# Reading substitutions in a minibinder against a helix-turn-helix domain protein

Our starting design is a 66-residue minibinder whose three helices all lie against the target, a helix-turn-helix domain protein from Hyphomicrobiales. Every structure and outcome here is computed rather than measured.

Target sequence: MTMIMFGFAAGLSGQTSSCIYLEHAQWLQNIFSVYIVRQFAGANWAPPVMAFEAHYMPGIATQSFWPSVRFLSGQHASWISIPNSCLSLSNLSNELFDLPHEHEEGPSGYDLVGILKLMLPPYLDGRVPTLAQVAEMAGVSTRTFQRKLSHVDLVFSDIIDTVRFERSSALLRDTDYKIIDVAFASGYSDPAHFSRAFRRISGVTPRQFREQSR

Starting design: MIKLSDEEVEKKVKEFVKKAKDFLSNPSASDEDFLKIEKDTKEIVDILFNNPSGLLQFFRALVESL

Here is the predicted structure of the unmutated complex.
Amino acid sequence: MTMIMFGFAAGLSGQTSSCIYLEHAQWLQNIFSVYIVRQFAGANWAPPVMAFEAHYMPGIATQSFWPSVRFLSGQHASWISIPNSCLSLSNLSNELFDLPHEHEEGPSGYDLVGILKLMLPPYLDGRVPTLAQVAEMAGVSTRTFQRKLSHVDLVFSDIIDTVRFERSSALLRDTDYKIIDVAFASGYSDPAHFSRAFRRISGVTPRQFREQSR
Amino acid sequence: MIKLSDEEVEKKVKEFVKKAKDFLSNPSASDEDFLKIEKDTKEIVDILFNNPSGLLQFFRALVESL
Repeated sequence: MTMIMFGFAAGLSGQTSSCIYLEHAQWLQNIFSVYIVRQFAGANWAPPVMAFEAHYMPGIATQSFWPSVRFLSGQHASWISIPNSCLSLSNLSNELFDLPHEHEEGPSGYDLVGILKLMLPPYLDGRVPTLAQVAEMAGVSTRTFQRKLSHVDLVFSDIIDTVRFERSSALLRDTDYKIIDVAFASGYSDPAHFSRAFRRISGVTPRQFREQSR
Repeated sequence: MIKLSDEEVEKKVKEFVKKAKDFLSNPSASDEDFLKIEKDTKEIVDILFNNPSGLLQFFRALVESL
């Protein structure tokens, strides 16, 4: 969900007639994340901390509607804090790919990669979706989808490579699955192709990456 | 809980996309505008979680806006 809002901002910035304010995008992202968490933690839940990138802070009047929240600026990304007690909810960890930690890397926020990361898991059966399948999901022709991606300087294959890399990196870090099983779970049919692609993006083999992440 | 037809979900999602686009592009957004978009966000999140087609309709609306 959070990545959908960053992809949303990137989609709007691709239009020649409009300009977006990244400060407003950070507010929208953090508020979206709060309301996602409220679906699991209850309608009155508020984060202990709400953080913003660089020099942005919401206005004092806006802050006054959130009296229990500590607002921070000067961070490397926008994020909300989620206490460990909220993370014990089984549904919450499945819905919050990029929100649970204070060290949250700022999502790349302005591209469709985040949208596809949120959309792909329900539609994947361990296979990489084709351009035609994703265009059909978007309700447009393949040509139209490619044209819209090019307006924001995206290529579909690069998006898929990013999704595969992030999935495989998480499996290497968080599981003891054999390298061959990580390859298949990341949408590769050839473990040798997986190893070459992983090394091309990360600079190390999957085995070396796992050893470094431990 | 808001349970809507697919056509009603599509309408609400498109309305939200327009409101959010206007907010993101407003150089003079006030505290009132920040509070307004918060309320609109609450509504859209409730719709997305209570309607099976919600996330797909949101994806389509975002692609359409490119």

Helix 1 of the binder rests on the target's Phe8, Leu12, His24 and Trp27. Helix 2 runs from the target's Ala61 and Thr62, past Trp27, to the largely hydrophobic stretch between Ile31 and Phe40. Helix 3 reaches residues farther along the target chain, including Ile115, Met119, Met137, Ala138 and Lys148.

Each round makes one or more substitutions in the baseline, meaning the best design so far, and compares the result with it.

## Round 1: K21H/T41N

The K21H/T41N variant's predicted grip on the target is far looser than before, and no reliable binding arrangement emerges. In the baseline, binder Lys21 leans on target Leu12 and hydrogen-bonds to Gln15, while binder Thr41 sits against target Ile31 and Phe32. Histidine has less reach than lysine, and asparagine puts a polar amide against hydrophobic groups. Either could be responsible.

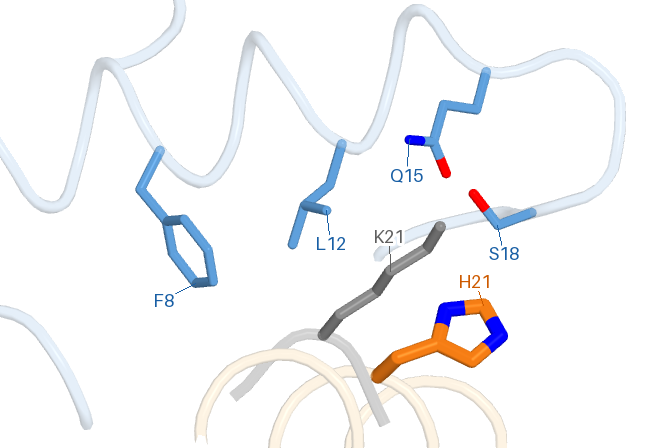
K21H, laid onto the baseline pose near target Phe8, Leu12, Gln15 and Ser18, with the old side chain gray, the new one orange and target residues blue. Dashes in these pictures mark polar contacts in a single prediction; a bond that most other predictions lack is treated as absent in the text.

## Round 2: V17L/F59Y

The binder with V17L/F59Y should bind less avidly than the baseline. In helix 3, Phe59 occupies a hydrophobic pocket formed by target Ile115, Leu116, Met119, Val134, Met137 and Ala138. With tyrosine there, the pose shifts and the ring only grazes target Lys117. Burying a hydroxyl may be costly, but binder position 17 also loses its contact with target Phe8, so the cause is unresolved.

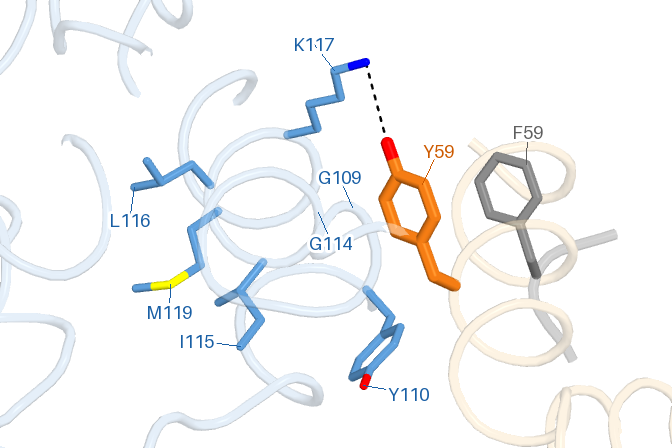
F59Y, with target Ile115, Leu116, Lys117 and Met119.

## Round 3: L55P/L66S

If the binder takes on L55P/L66S, its engagement with the target will likely be preserved. Leu55, in helix 3, only brushes target Leu118 and Met119, and proline meets Met1 and Phe8 instead. At the binder's C-terminus, serine gives up leucine's packing on target Gly11 and Lys148 but keeps the backbone hydrogen bond to Lys148. Neither leucine appears essential, and the baseline stays.

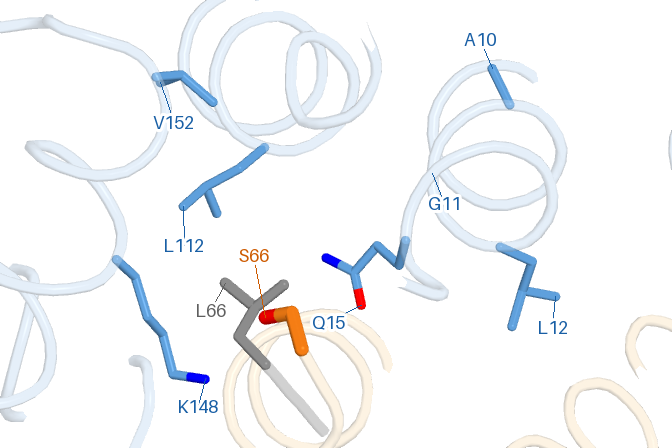
L66S, with target Gly11, Leu12, Gln15 and Lys148.

## Round 4: S25G/I37E

Following S25G/I37E, the complex shows essentially unchanged predicted binding. Binder position 25 skims target Tyr21 as either serine or glycine. Binder Ile37 has only glancing contact with target Trp27 and Leu28, and glutamate lies against Leu28. Both original side chains contribute little to the interface, which probably explains the tolerance.

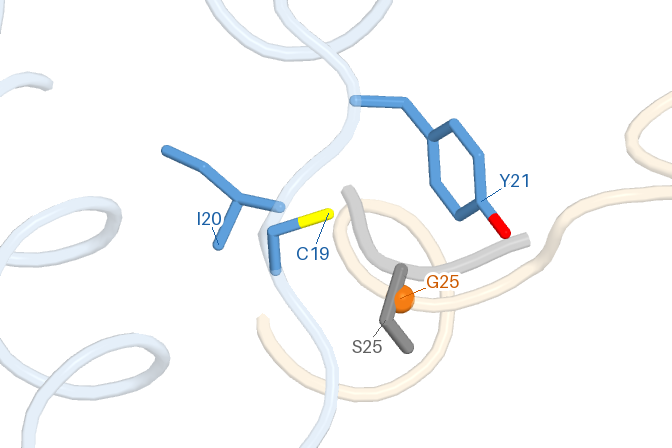
S25G, with target Cys19, Ile20 and Tyr21.

## Round 5: D31W/L55G

The D31W/L55G variant's modelled grip is much looser, with no dependable pose. Asp31, early in helix 2, touches target Ala61 and hydrogen-bonds to Thr62, and a bulky indole cannot mimic that small carboxylate. Glycine at binder position 55 removes little contact but could destabilize helix 3. This round cannot separate the two effects.

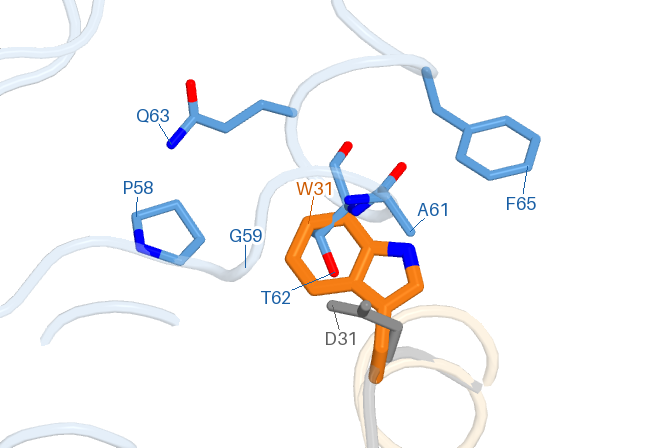
D31W, laid onto the baseline pose near target Gly59, Ala61, Thr62 and Phe65.

## Round 6: R60W

The binder with R60W is expected to bind less avidly than the baseline. Arg60, in helix 3, hydrogen-bonds to the backbone of target Met137 and lies against Ala138. Tryptophan trades these for packing on Phe145 and Lys148, while binder Phe59 loses target Val134, Met137 and Ala138. Arginine may therefore help hold its neighbour in the pocket.

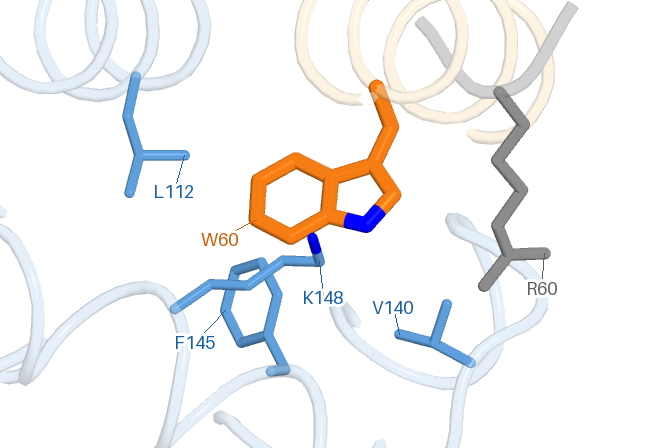
R60W, with the old binder laid onto the new pose near target Leu112, Val140, Phe145 and Lys148.

## Round 7: L62F

With L62F, the binder's engagement will likely stay about the same. Leu62, in helix 3, contacts target Phe8 and Ile115. Phenylalanine keeps both and also reaches Asp111 and Leu112. The site seems to have room for either hydrophobic residue, but the extra contact brings no predicted gain, so leucine remains.

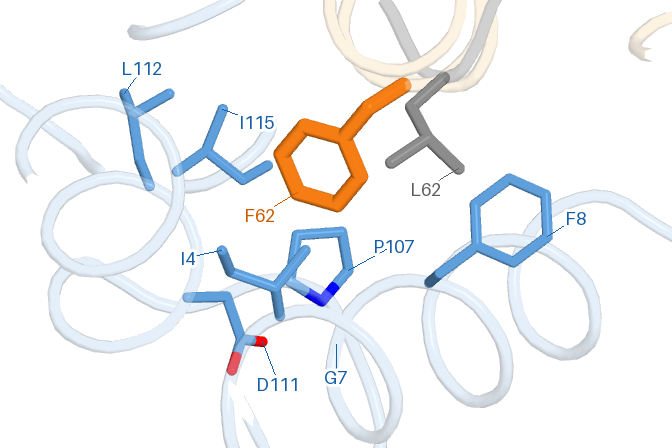
L62F, with target Phe8, Asp111, Leu112 and Ile115.

## Round 8: E38S/F58Y

Following E38S/F58Y, the complex shows improved predicted binding. In helix 2, Glu38 lies against target Ile31, Tyr35 and Trp66 and hydrogen-bonds to Tyr35. Serine bonds to Trp27 instead, and binder Thr41 picks up target Tyr35. In helix 3, the ring at position 58 moves from target Ile4 and Phe32 to Phe8 and Ile115.

Removing a charge from among hydrophobic side chains may help, as may the reseated ring, but neither substitution is tested alone. Both are carried into the new baseline.

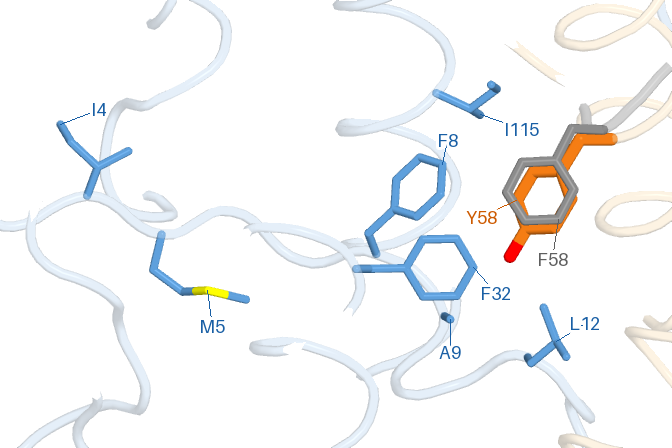
F58Y, with target Ile4, Phe8, Phe32 and Ile115.

## Round 9: A20L/E64K

The A20L/E64K variant's grip is predicted to be far looser than the baseline's, and its placement becomes uncertain. Ala20, in helix 1, lies just within reach of target Leu12 and Leu28, where leucine might not fit. Binder Glu64 hydrogen-bonds through its backbone to target Lys148, and lysine would bring like charges together. Crowding and repulsion are both plausible causes.

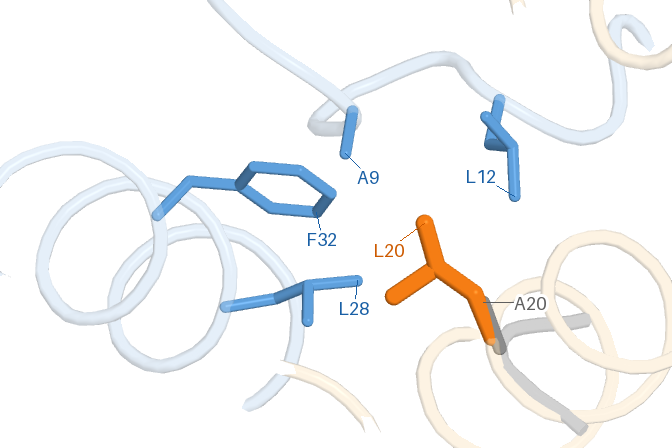
A20L, laid onto the baseline pose near target Ala9, Leu12, Leu28 and Phe32.

## Round 10: D31R/V63Y

The binder with D31R/V63Y should bind much less avidly, and no convincing complex is obtained. Arginine reverses the charge of binder Asp31 and cannot accept a hydrogen bond from target Thr62 in the same way. Binder Val63 fits against target Ala138 and Phe145, with a backbone bond to Lys148, and tyrosine may be too large there. Again, either substitution could explain the loss.

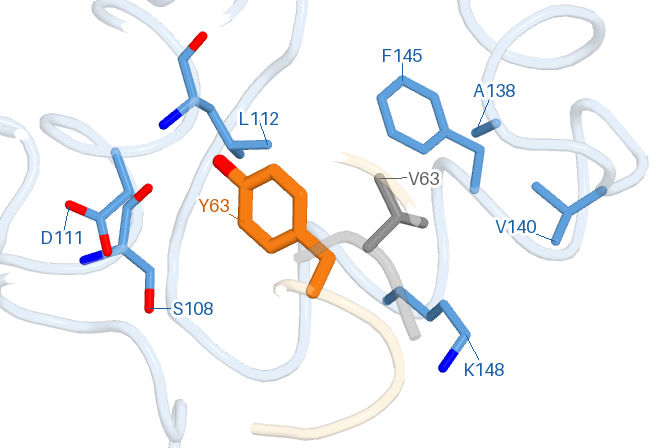
V63Y, laid onto the baseline pose near target Ala138, Val140, Phe145 and Lys148.

## Round 11: F59I

If the binder takes on F59I, its engagement will likely be impaired. Isoleucine keeps target Ile115 and Met119 and gains Phe8, but no longer reaches Leu112, Leu116, Val134, Met137 or Ala138. Binder Leu55, Tyr58 and Leu62 all lose target Ile115 as well. Hydrophobicity alone seems insufficient: the pocket appears to suit the size and shape of an unsubstituted phenyl ring.

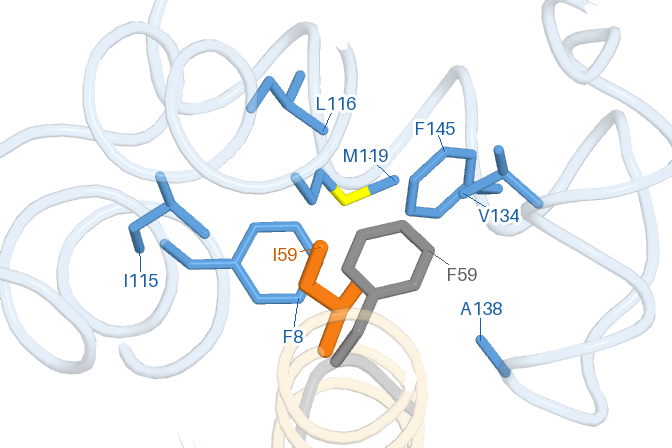
F59I, with target Phe8, Ile115, Leu116, Met119, Val134 and Ala138.

## Round 12: D31L

Following D31L, the complex shows severely impaired predicted binding. The binder adopts a different pose, in which position 31 leaves target Ala61 and Thr62 for Val37, Phe40, Cys86 and Leu87, with a backbone bond to Leu89. Leucine is close to aspartate in size, so this single substitution points to the carboxylate as an anchor. That inference also fits the variants containing D31W and D31R.

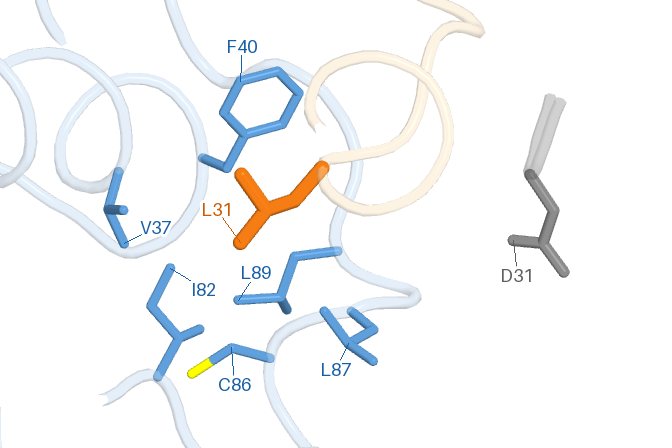
D31L, with the old binder laid onto the new pose near target Val37, Phe40, Cys86, Leu87 and Leu89.

## Round 13: L66M

The L66M variant's computed grip is neither appreciably tighter nor looser. Methionine keeps the terminal leucine's packing on target Lys148 and Val152 and adds Gln15 and Leu112, but loses the backbone bond to Lys148. Together with the serine variant, this suggests a permissive chain end. The baseline keeps leucine.

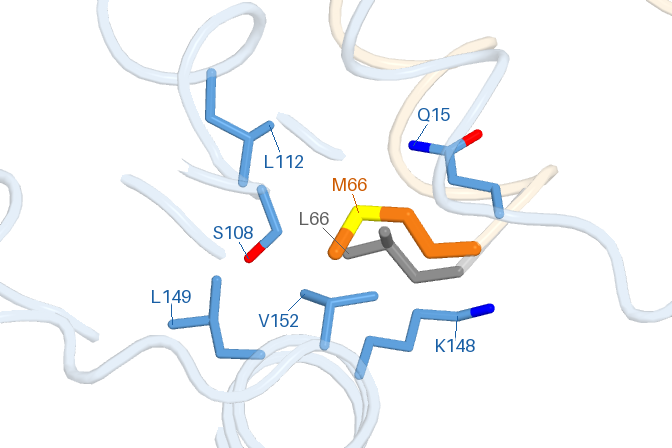
L66M, with target Gln15, Leu112, Lys148 and Val152.

## Round 14: L24I

The binder with L24I should bind about as avidly as the baseline. Binder Leu24, at the end of helix 1, nestles among target Leu12, His24, Ala25 and Leu28 and shares a backbone hydrogen bond with Tyr21. Isoleucine loses that bond and Leu28 but keeps the rest, which is apparently enough. The substitution is not adopted.

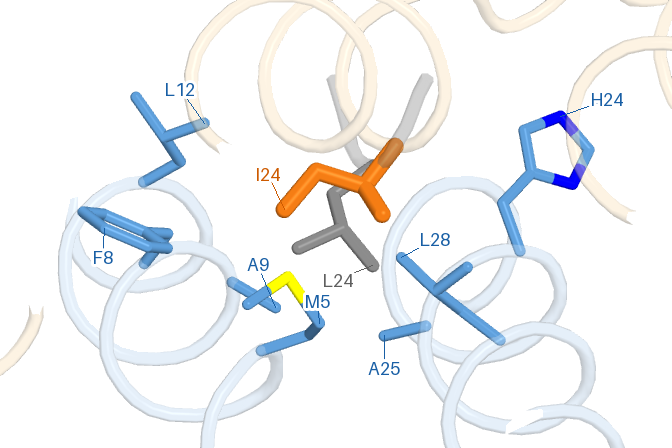
L24I, with target Leu12, His24, Ala25 and Leu28.

## Round 15: F23L

With F23L, the binder's engagement will likely be greatly impaired, and no trustworthy pose is found. Phe23, in helix 1, lies against the rings of target His24 and Trp27. Leucine is also hydrophobic but lacks a flat aromatic face, which may be what this site needs. A residue with few partners can still matter a great deal.

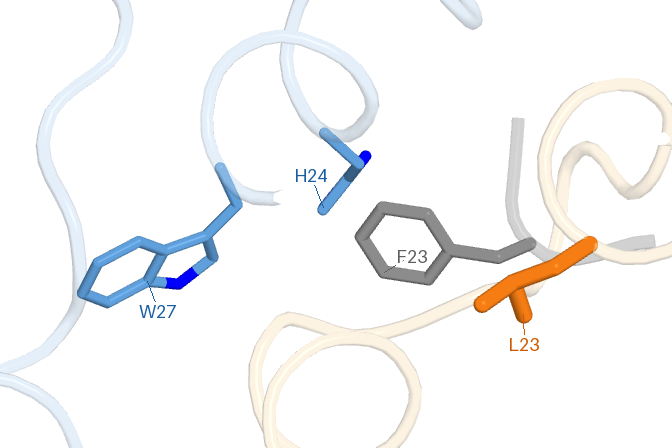
F23L, with target His24 and Trp27.

## Round 16: T41W

Following T41W, the complex shows sharply impaired predicted binding, with no well-defined arrangement. Thr41, in the middle of helix 2, is tucked against target Ile31, Phe32 and Tyr35, probably leaving no room for an indole. The earlier variant with the more polar asparagine also fares badly, though it includes K21H. A compact, partly hydrophobic side chain seems to suit this spot.

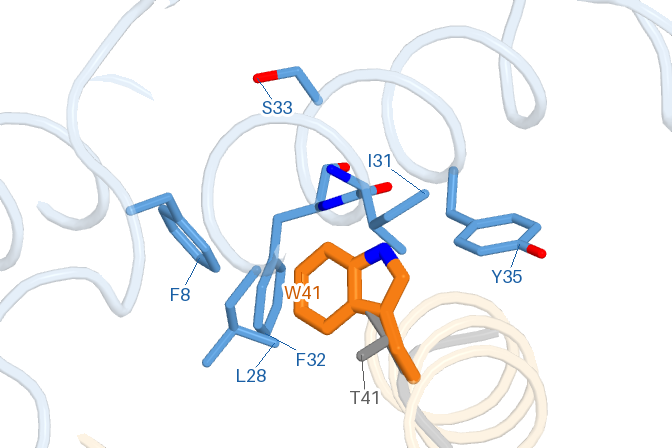
T41W, laid onto the baseline pose near target Leu28, Ile31, Phe32 and Tyr35.

## Round 17: K21H/F59V

The K21H/F59V variant's predicted grip is far looser than before. Binder Lys21 only skims target Leu12 and Gln15 in this baseline, whereas histidine packs on both and hydrogen-bonds to Ser18. At binder position 59, valine retains only target Ile115 and Ala138 of phenylalanine's partners. An underfilled pocket would agree with F59I, but histidine may share the blame, since both variants carrying it do poorly.

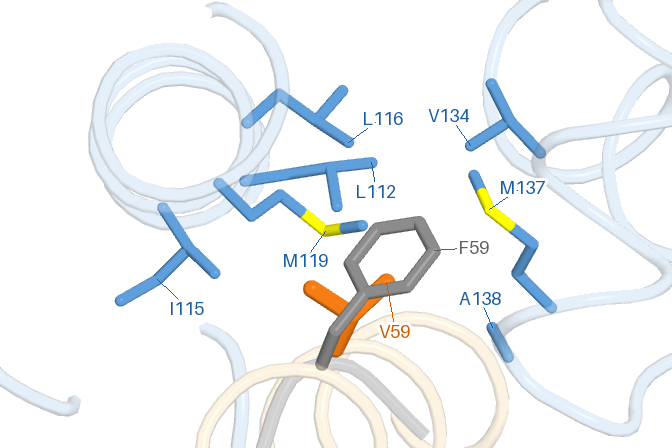
F59V, with target Ile115, Leu116, Met119, Val134, Met137 and Ala138.

## Round 18: L55M

The binder with L55M should bind more avidly than the baseline. Binder Leu55 now contacts target Ile115 and Leu118, and methionine keeps Ile115 while exchanging Leu118 for Met119. Binder Tyr58 leaves target Phe8 to pack on Tyr110 and hydrogen-bond to its backbone, and binder Leu48 gains target Phe32. The flexible, unbranched side chain may let helix 3 settle more favorably. L55M is carried forward.

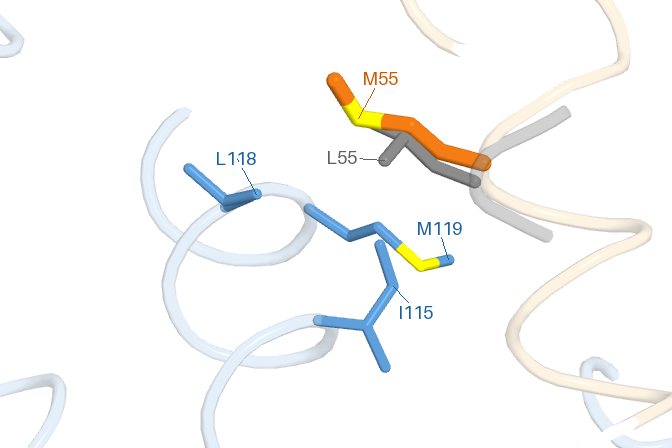
L55M, with target Ile115, Leu118 and Met119.

## The resulting design

The best design overall is E38S/L55M/F58Y. Its modelled interface is confident, and it is predicted to bind far better than the starting design.

Final sequence: MIKLSDEEVEKKVKEFVKKAKDFLSNPSASDEDFLKISKDTKEIVDILFNNPSGMLQYFRALVESL

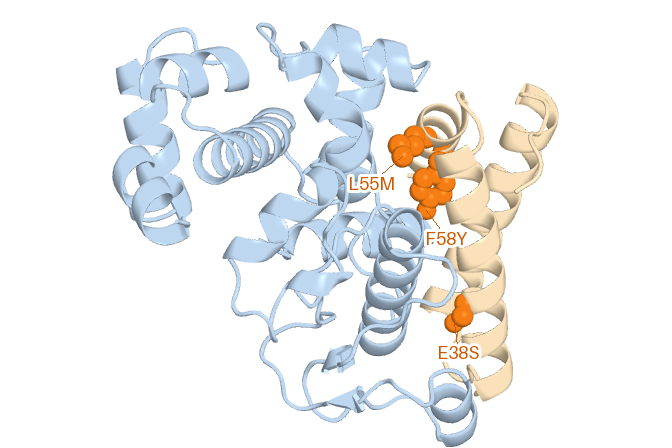
The whole final complex, with the target pale blue, the binder pale orange and the side chains that differ from the start as orange spheres.

## What this target wants from a binder

The predictions favor phenylalanine at binder position 23, against target His24 and Trp27, and at position 59, in the pocket around target Ile115, Met119 and Ala138. They favor aspartate at binder position 31, bonded to target Thr62, and arginine at 60, bonded to the backbone of target Met137. Binder position 41 appears to need a compact side chain such as threonine. Binder Val45 and Phe49 cover the hydrophobic surface from target Phe32 to Phe40, though neither is varied.

The predicted gains come from methionine at binder position 55 and from Ser38 and Tyr58 as a pair. In the final model, these two hydrogen-bond to target Trp27 and the Tyr110 backbone, respectively. Binder positions 24 and 62 accept the similar hydrophobic residues tried, and 25, 37 and 66 appear tolerant.

The predictions argue against aliphatic replacements for binder Phe23 or Phe59, removal of the Asp31 carboxylate, and tryptophan at 41 or 60. Larger residues at binder positions 20 and 63, histidine at 21, asparagine at 41, glycine at 55, leucine at 17, tyrosine at 59 and lysine at 64 also deserve caution, although each is seen only alongside another substitution.